Fitting a nanobody to an Akkermansia N-acetyltransferase

How does a binder grip a surface where oily side chains lie among charged ones? This site on an Akkermansia N-acetyltransferase, built mostly of strands, poses that problem: covering nonpolar surface is generally favorable, but polar groups that lose their water need new partners.

The target sequence is: MDSALLRNHDGAMIQQASREDFPAILKLQFLAFGEVAERLGLSTIPPLEQTLEQLQEEARNSVFLKYTENGRIVGSVRGCLDGRNACHVGKLIVDPSCRNRGLGRKLMQALEEHFRGQVAAYLLFTSADTPETLHLYRKLGYAELYRKEAGGMTTVFLEKKA

The starting nanobody is: ELQLVESGGGLVQAGGSLTVSCAASGSTDNIFLMGWSRQAPGKERELVAEIRDDGSTVYADTVKGRFTISRDNAKNTLYLQMNSLKPEDTAMYYCAALVADPLLEDWVQYWGQGTQVTVSG

Numbering runs sequentially along each chain, without an antibody scheme. All structures and binding outcomes here are computed, not measured. Each round makes one or more replacements in the working design, the best binder so far.

Does P102→Y render the binder less effective at binding the target? Yes, it is predicted to be less effective. This CDR3 proline rests against target M153 and T155. The tyrosine variant cannot be placed reliably, so we can only suspect that the larger ring or the freer backbone fits poorly. Proline stays.

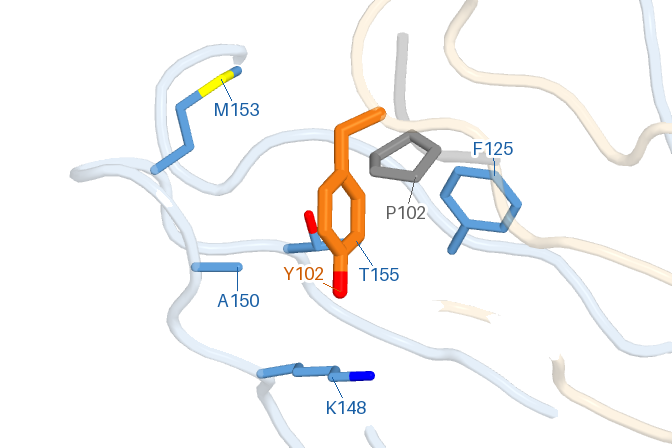
P102→Y is shown with the old side chain in gray, the new one in orange and target residues, including M153 and T155, in blue. Dashes in these pictures mark polar contacts in a single prediction; the description keeps to bonds found in a majority of the models.

Does P102→E make this a weaker binder? Yes, weaker in the prediction, and again with no dependable structure. Since both an aromatic and an acid fall short, proline's compact, rigid ring may be what suits the spot beside target M153.

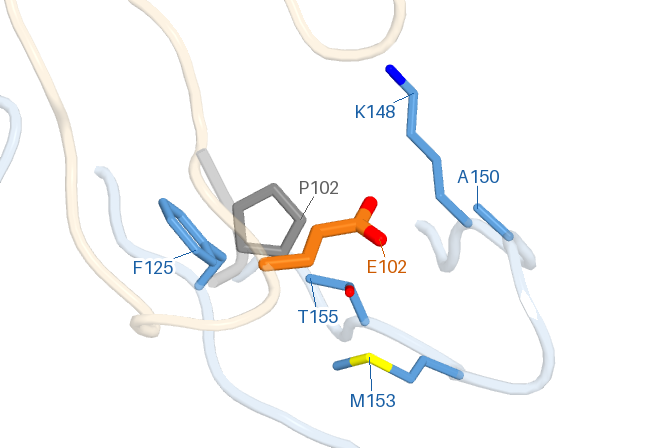
P102→E is shown near target M153 and T155.

Would the E50→Q variant be a stronger or a weaker candidate? Weaker, the computation suggests. In CDR2, E50 hydrogen-bonds to the backbone of target G83 but lies near another acid, target D82. An amide should ease that repulsion, yet the variant's placement is uncertain and the loss goes unexplained. We keep E50.

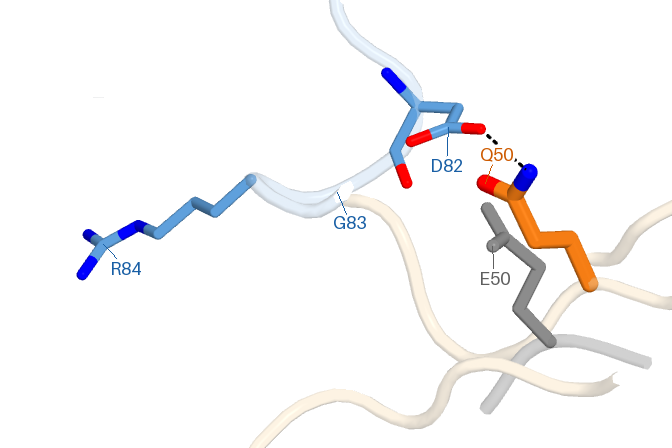
E50→Q is shown beside target D82, G83 and R84.

How does E50→N/L98→P/L104→K change affinity? It probably lowers it, by prediction. Besides altering E50, this removes two CDR3 leucines, L98 against target H88 and L104 against target P47. With no trustworthy structure we cannot divide the blame, and all three are dropped.

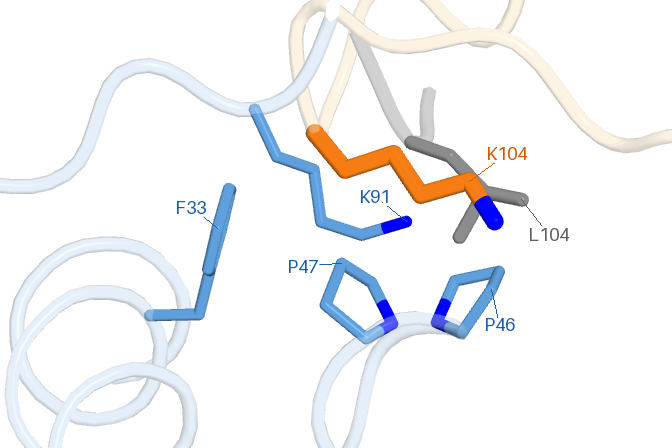
L104→K is shown near target F33, P46 and P47.

Does F32→L/D106→M make the binder less effective? Yes, that is the prediction. F32 in CDR1 lies on target H88 and L123, while D106 in CDR3 forms a salt bridge with target K91. Losing either the ring or the charge could matter, but the new arrangement is unresolved. Neither replacement stays.

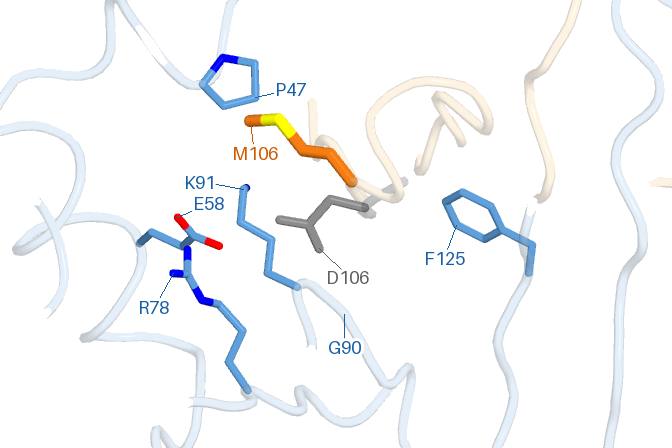
D106→M is shown among target E58, R78 and K91.

Does E50→Y/T57→R weaken binding? Yes, predicted binding is weaker. Binder T57 only grazes target R84, and the two bulkier side chains yield no reliable complex, so we discard them. Every variant so far that replaces E50 has lost ground, though only glutamine was tried alone.

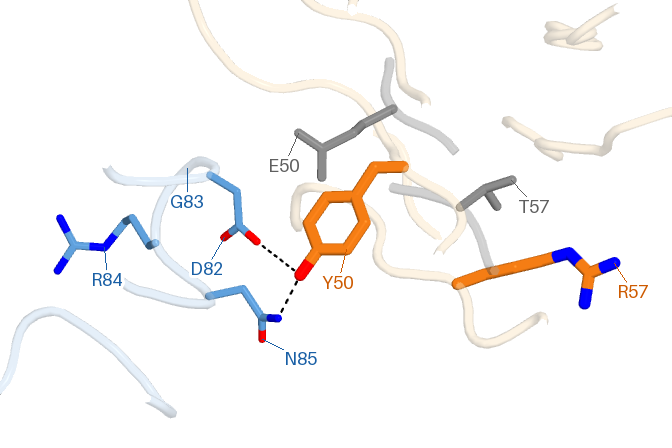
E50→Y/T57→R is shown beside target D82, G83 and R84.

Would F32→V/E50→Y/W107→E be a stronger or a weaker candidate? Weaker, as modelled. W107 in CDR3 nestles among target H88, L123, L124, F125 and F157 and hydrogen-bonds to the backbone of target V89. An acid plausibly suits that largely nonpolar patch badly, but three replacements and an uncertain structure leave the cause open. The working design stands.

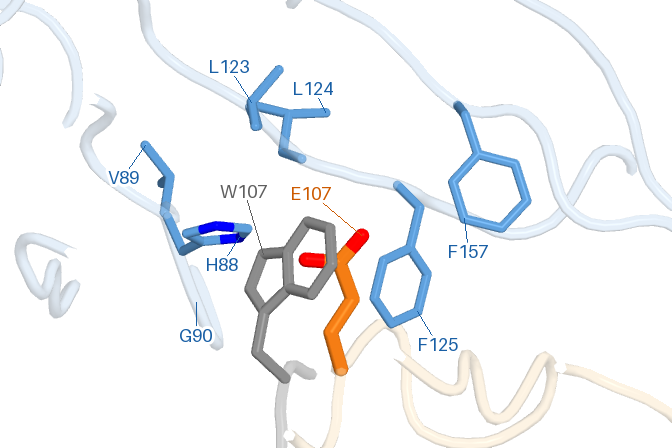
W107→E is shown among target H88, L123, F125 and F157.

How does N30→L change affinity? It raises predicted affinity greatly. The CDR1 asparagine only brushes target K148, whereas leucine settles against target K148, A150 and F157. An alanine, an aromatic ring and a lysine's hydrocarbon stem likely make a good seat for an oily side chain. Elsewhere, binder F32 gains contact with target Y146, and binder D53 forms a salt bridge with target K148. L30 joins the working design.

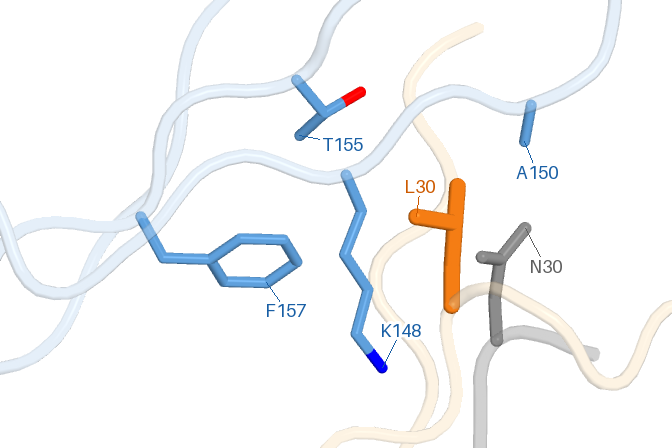
N30→L is shown against target K148, A150 and F157.

Does D101→R/L103→V render the binder less effective? Yes, far less, by prediction. In CDR3, position 101 only skims the target with either side chain, and V103 actually sits more snugly on target M153 than leucine does. These contacts do not explain so large a loss. We keep neither replacement.

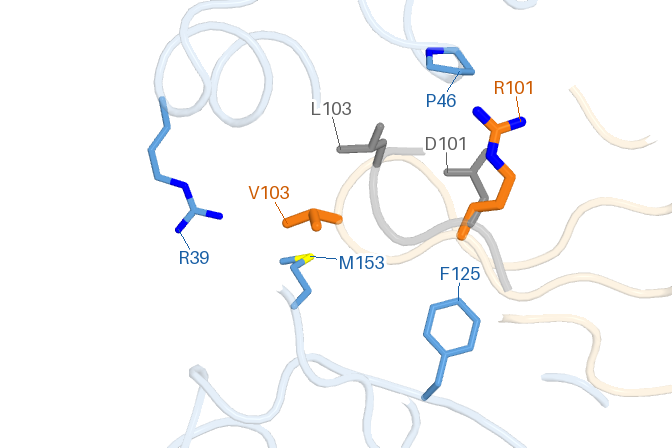
D101→R/L103→V is shown near target P46, F125 and M153, with the old binder laid onto the new pose.

Does T57→A/D106→N make this a weaker binder? No, a stronger one is predicted. Binder D106 now pairs with target R78 but also lies close to the acidic target E58. Asparagine gives up the salt bridge and hydrogen-bonds to that acid, still touching target K91. Turning repulsion into a bond is a plausible gain, although binder A57, which just grazes target R84, may contribute. Both are carried forward.

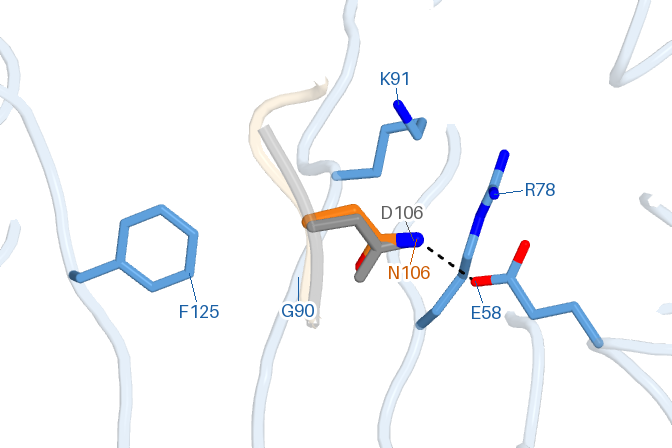
D106→N is shown among target E58, R78 and K91.

Would L30→N/F32→Y/N106→D be a stronger or a weaker candidate? Much weaker, the prediction says. It removes the helpful leucine, restores the acid near target E58, and adds a hydroxyl to a ring lying against target H88, L123, Y146 and F157. No reliable structure separates these effects, and the set is dropped.

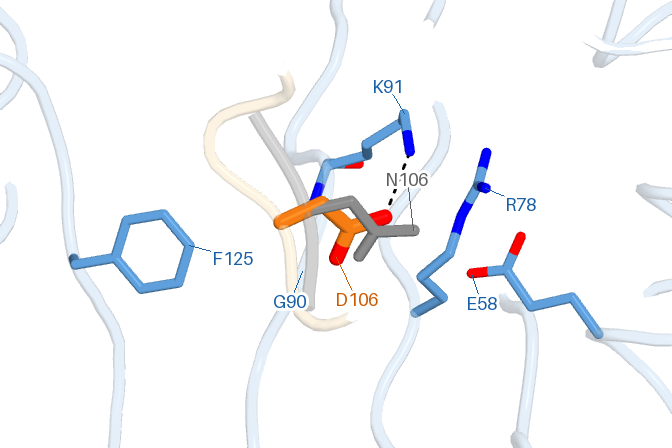
N106→D is shown with target E58, R78 and K91.

How does L30→N/E105→K change affinity? It is expected to lower it. In CDR3, lysine preserves E105's contact with target F33 and its backbone hydrogen bond to target K91. Binder N30, however, loses target F157 and scarcely reaches target K148 and A150. That lost packing is the likelier cause, and the working design is unchanged.

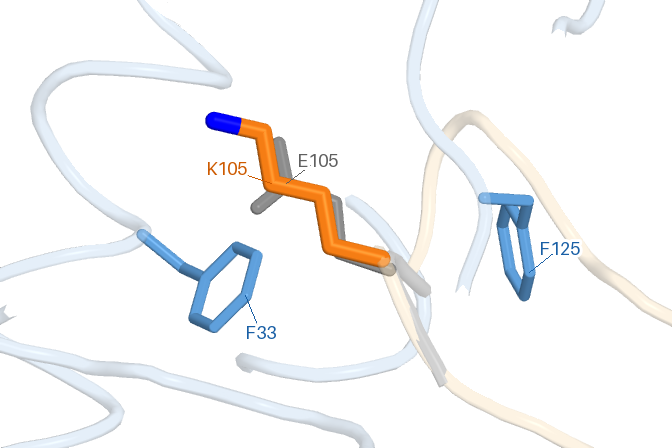
E105→K is shown near target F33 and F125.

Does F32→H/E105→Q/N106→H leave the binder less effective? Yes, far less in the computation. A more polar ring replaces F32 in its largely nonpolar seat, and the asparagine bonded to target E58 is gone. Either could hurt, but the complex is too uncertain to single out any replacement. None is kept.

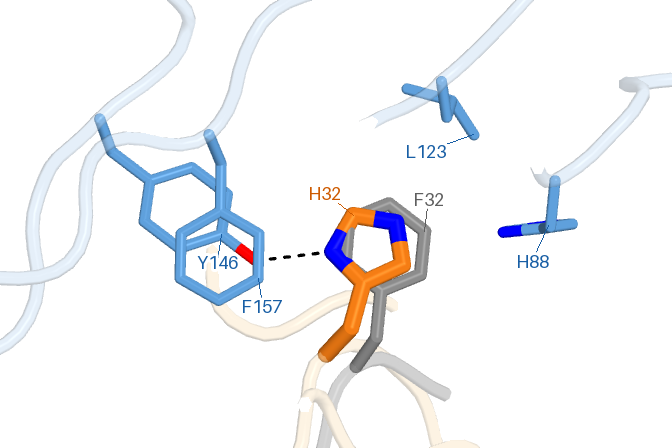
F32→H is shown among target H88, L123, Y146 and F157.

Does R52→E make this a weaker binder? Yes, much weaker, as predicted. R52 in CDR2 forms a salt bridge with target D82 while lying against the like-charged target R84. Glutamate pairs with that arginine instead, so why the loss? Perhaps another acid is unwelcome in a region already holding binder E50 and target D82. Arginine stays.

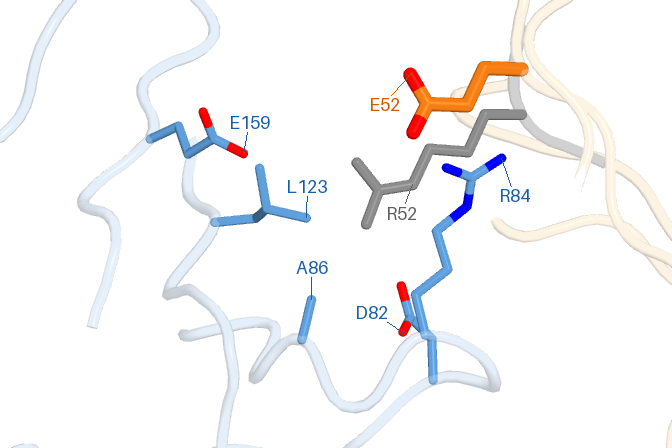
R52→E is shown near target D82, R84 and E159.

Would L33→N/L98→M/Q109→R be a stronger or a weaker candidate? Stronger, it seems from the prediction. In CDR1, N33 hydrogen-bonds to target D82, which leucine merely leans on. In CDR3, M98 maintains contact with target H88, and R109 bonds to the backbone of target L81, where glutamine has no lasting partner. Binder L104 loses touch with target P47. The new hydrogen bonds may outweigh that, though no replacement is isolated. All three enter the working design.

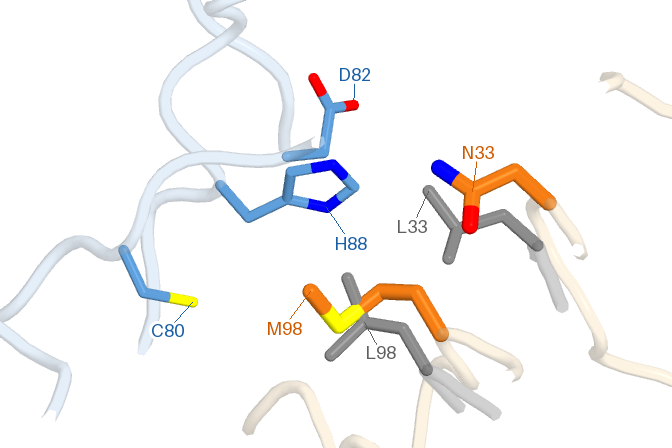
L33→N/L98→M is shown beside target C80, D82 and H88.

How does R52→D/N106→Q change affinity? Predicted affinity falls sharply. Binder R52, by now paired with target E159, gives way to an acid paired with target R84. Binder Q106 bonds to target K91 in place of target E58. Although binder L103 gains target M153, CDR1 loses contacts with target A150, F157 and L145. The result echoes R52→E, but glutamine may share the blame. Both are dropped.

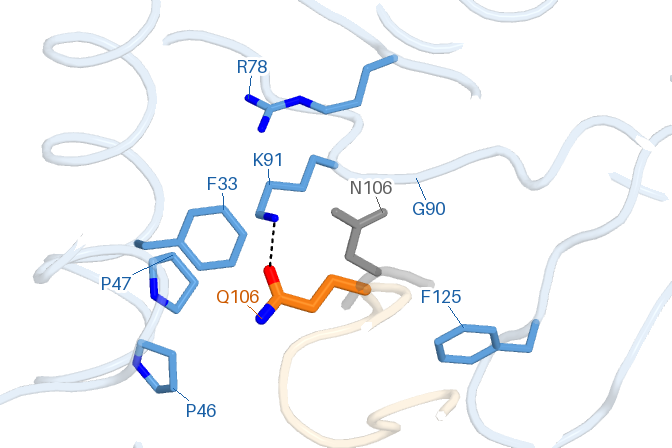
N106→Q is shown near target R78, G90 and K91.

Does N33→P render the binder less effective? Yes, it is computed to be far less effective. Proline touches target H88 but forfeits the hydrogen bond to target D82. Binder V58 gains target G83, yet binder I31 loses its backbone bond to target K148 and binder F32 leaves target F157. Proline's constrained backbone probably distorts CDR1, and we retain asparagine.

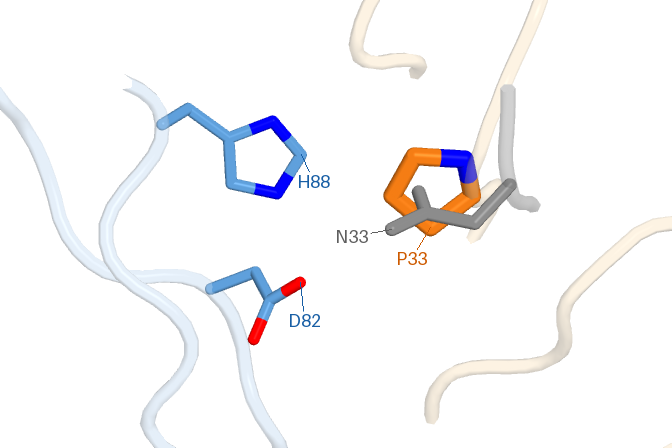
N33→P is shown beside target D82 and H88.

Does A100→P/N106→M make this a weaker binder? Yes, far weaker by prediction. In CDR3, P100 covers target F125 and F157 as alanine does, while M106 rests on target K91 without bonding to target E58. Binder L104 regains target P47, but L30, F32 and N33 lose their respective links to target F157, L145 and D82. The cost may thus spread from one loop to another, and neither replacement is adopted.

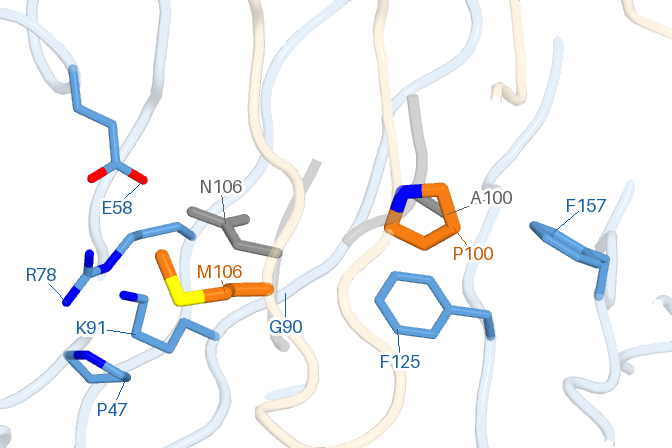
A100→P/N106→M is shown with target E58, K91, F125 and F157.

The best design overall carries N30→L/L33→N/T57→A/L98→M/D106→N/Q109→R. It is predicted to bind far better than the starting nanobody, with a confidently modelled interface.

Its sequence is: ELQLVESGGGLVQAGGSLTVSCAASGSTDLIFNMGWSRQAPGKERELVAEIRDDGSAVYADTVKGRFTISRDNAKNTLYLQMNSLKPEDTAMYYCAAMVADPLLENWVRYWGQGTQVTVSG

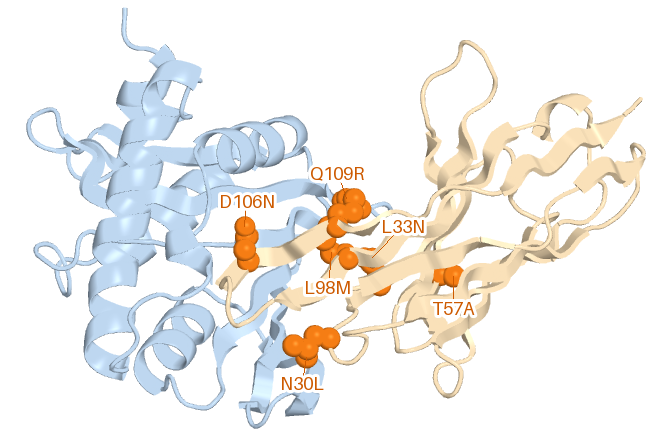
The final complex is shown with the target in pale blue, the binder in pale orange and the side chains that differ from the start as orange spheres.

So what does this target want? The predictions favor nonpolar cover for its strands: binder L30, F32, A100 and W107 all converge on target F157, with M98 on target H88 and P102 on target M153. Leucine at 30 is the clearest gain, because it was tried alone. The case for the aromatic rings at 32 and 107 rests on their contacts and on combined replacements.

Around that patch, the predictions favor neutral amides at binder 33 and 106, facing target D82 and E58, and an arginine at 109 reaching the target backbone, though each arrived with other replacements. They also favor keeping binder E50 and R52, despite their like-charged neighbors. They disfavor an acid at 52, proline at 33, and tyrosine or glutamate at 102, and no variant with a longer side chain at 106 comes out ahead. Judge each new contact by what it displaces, both at its own position and in the neighboring loops.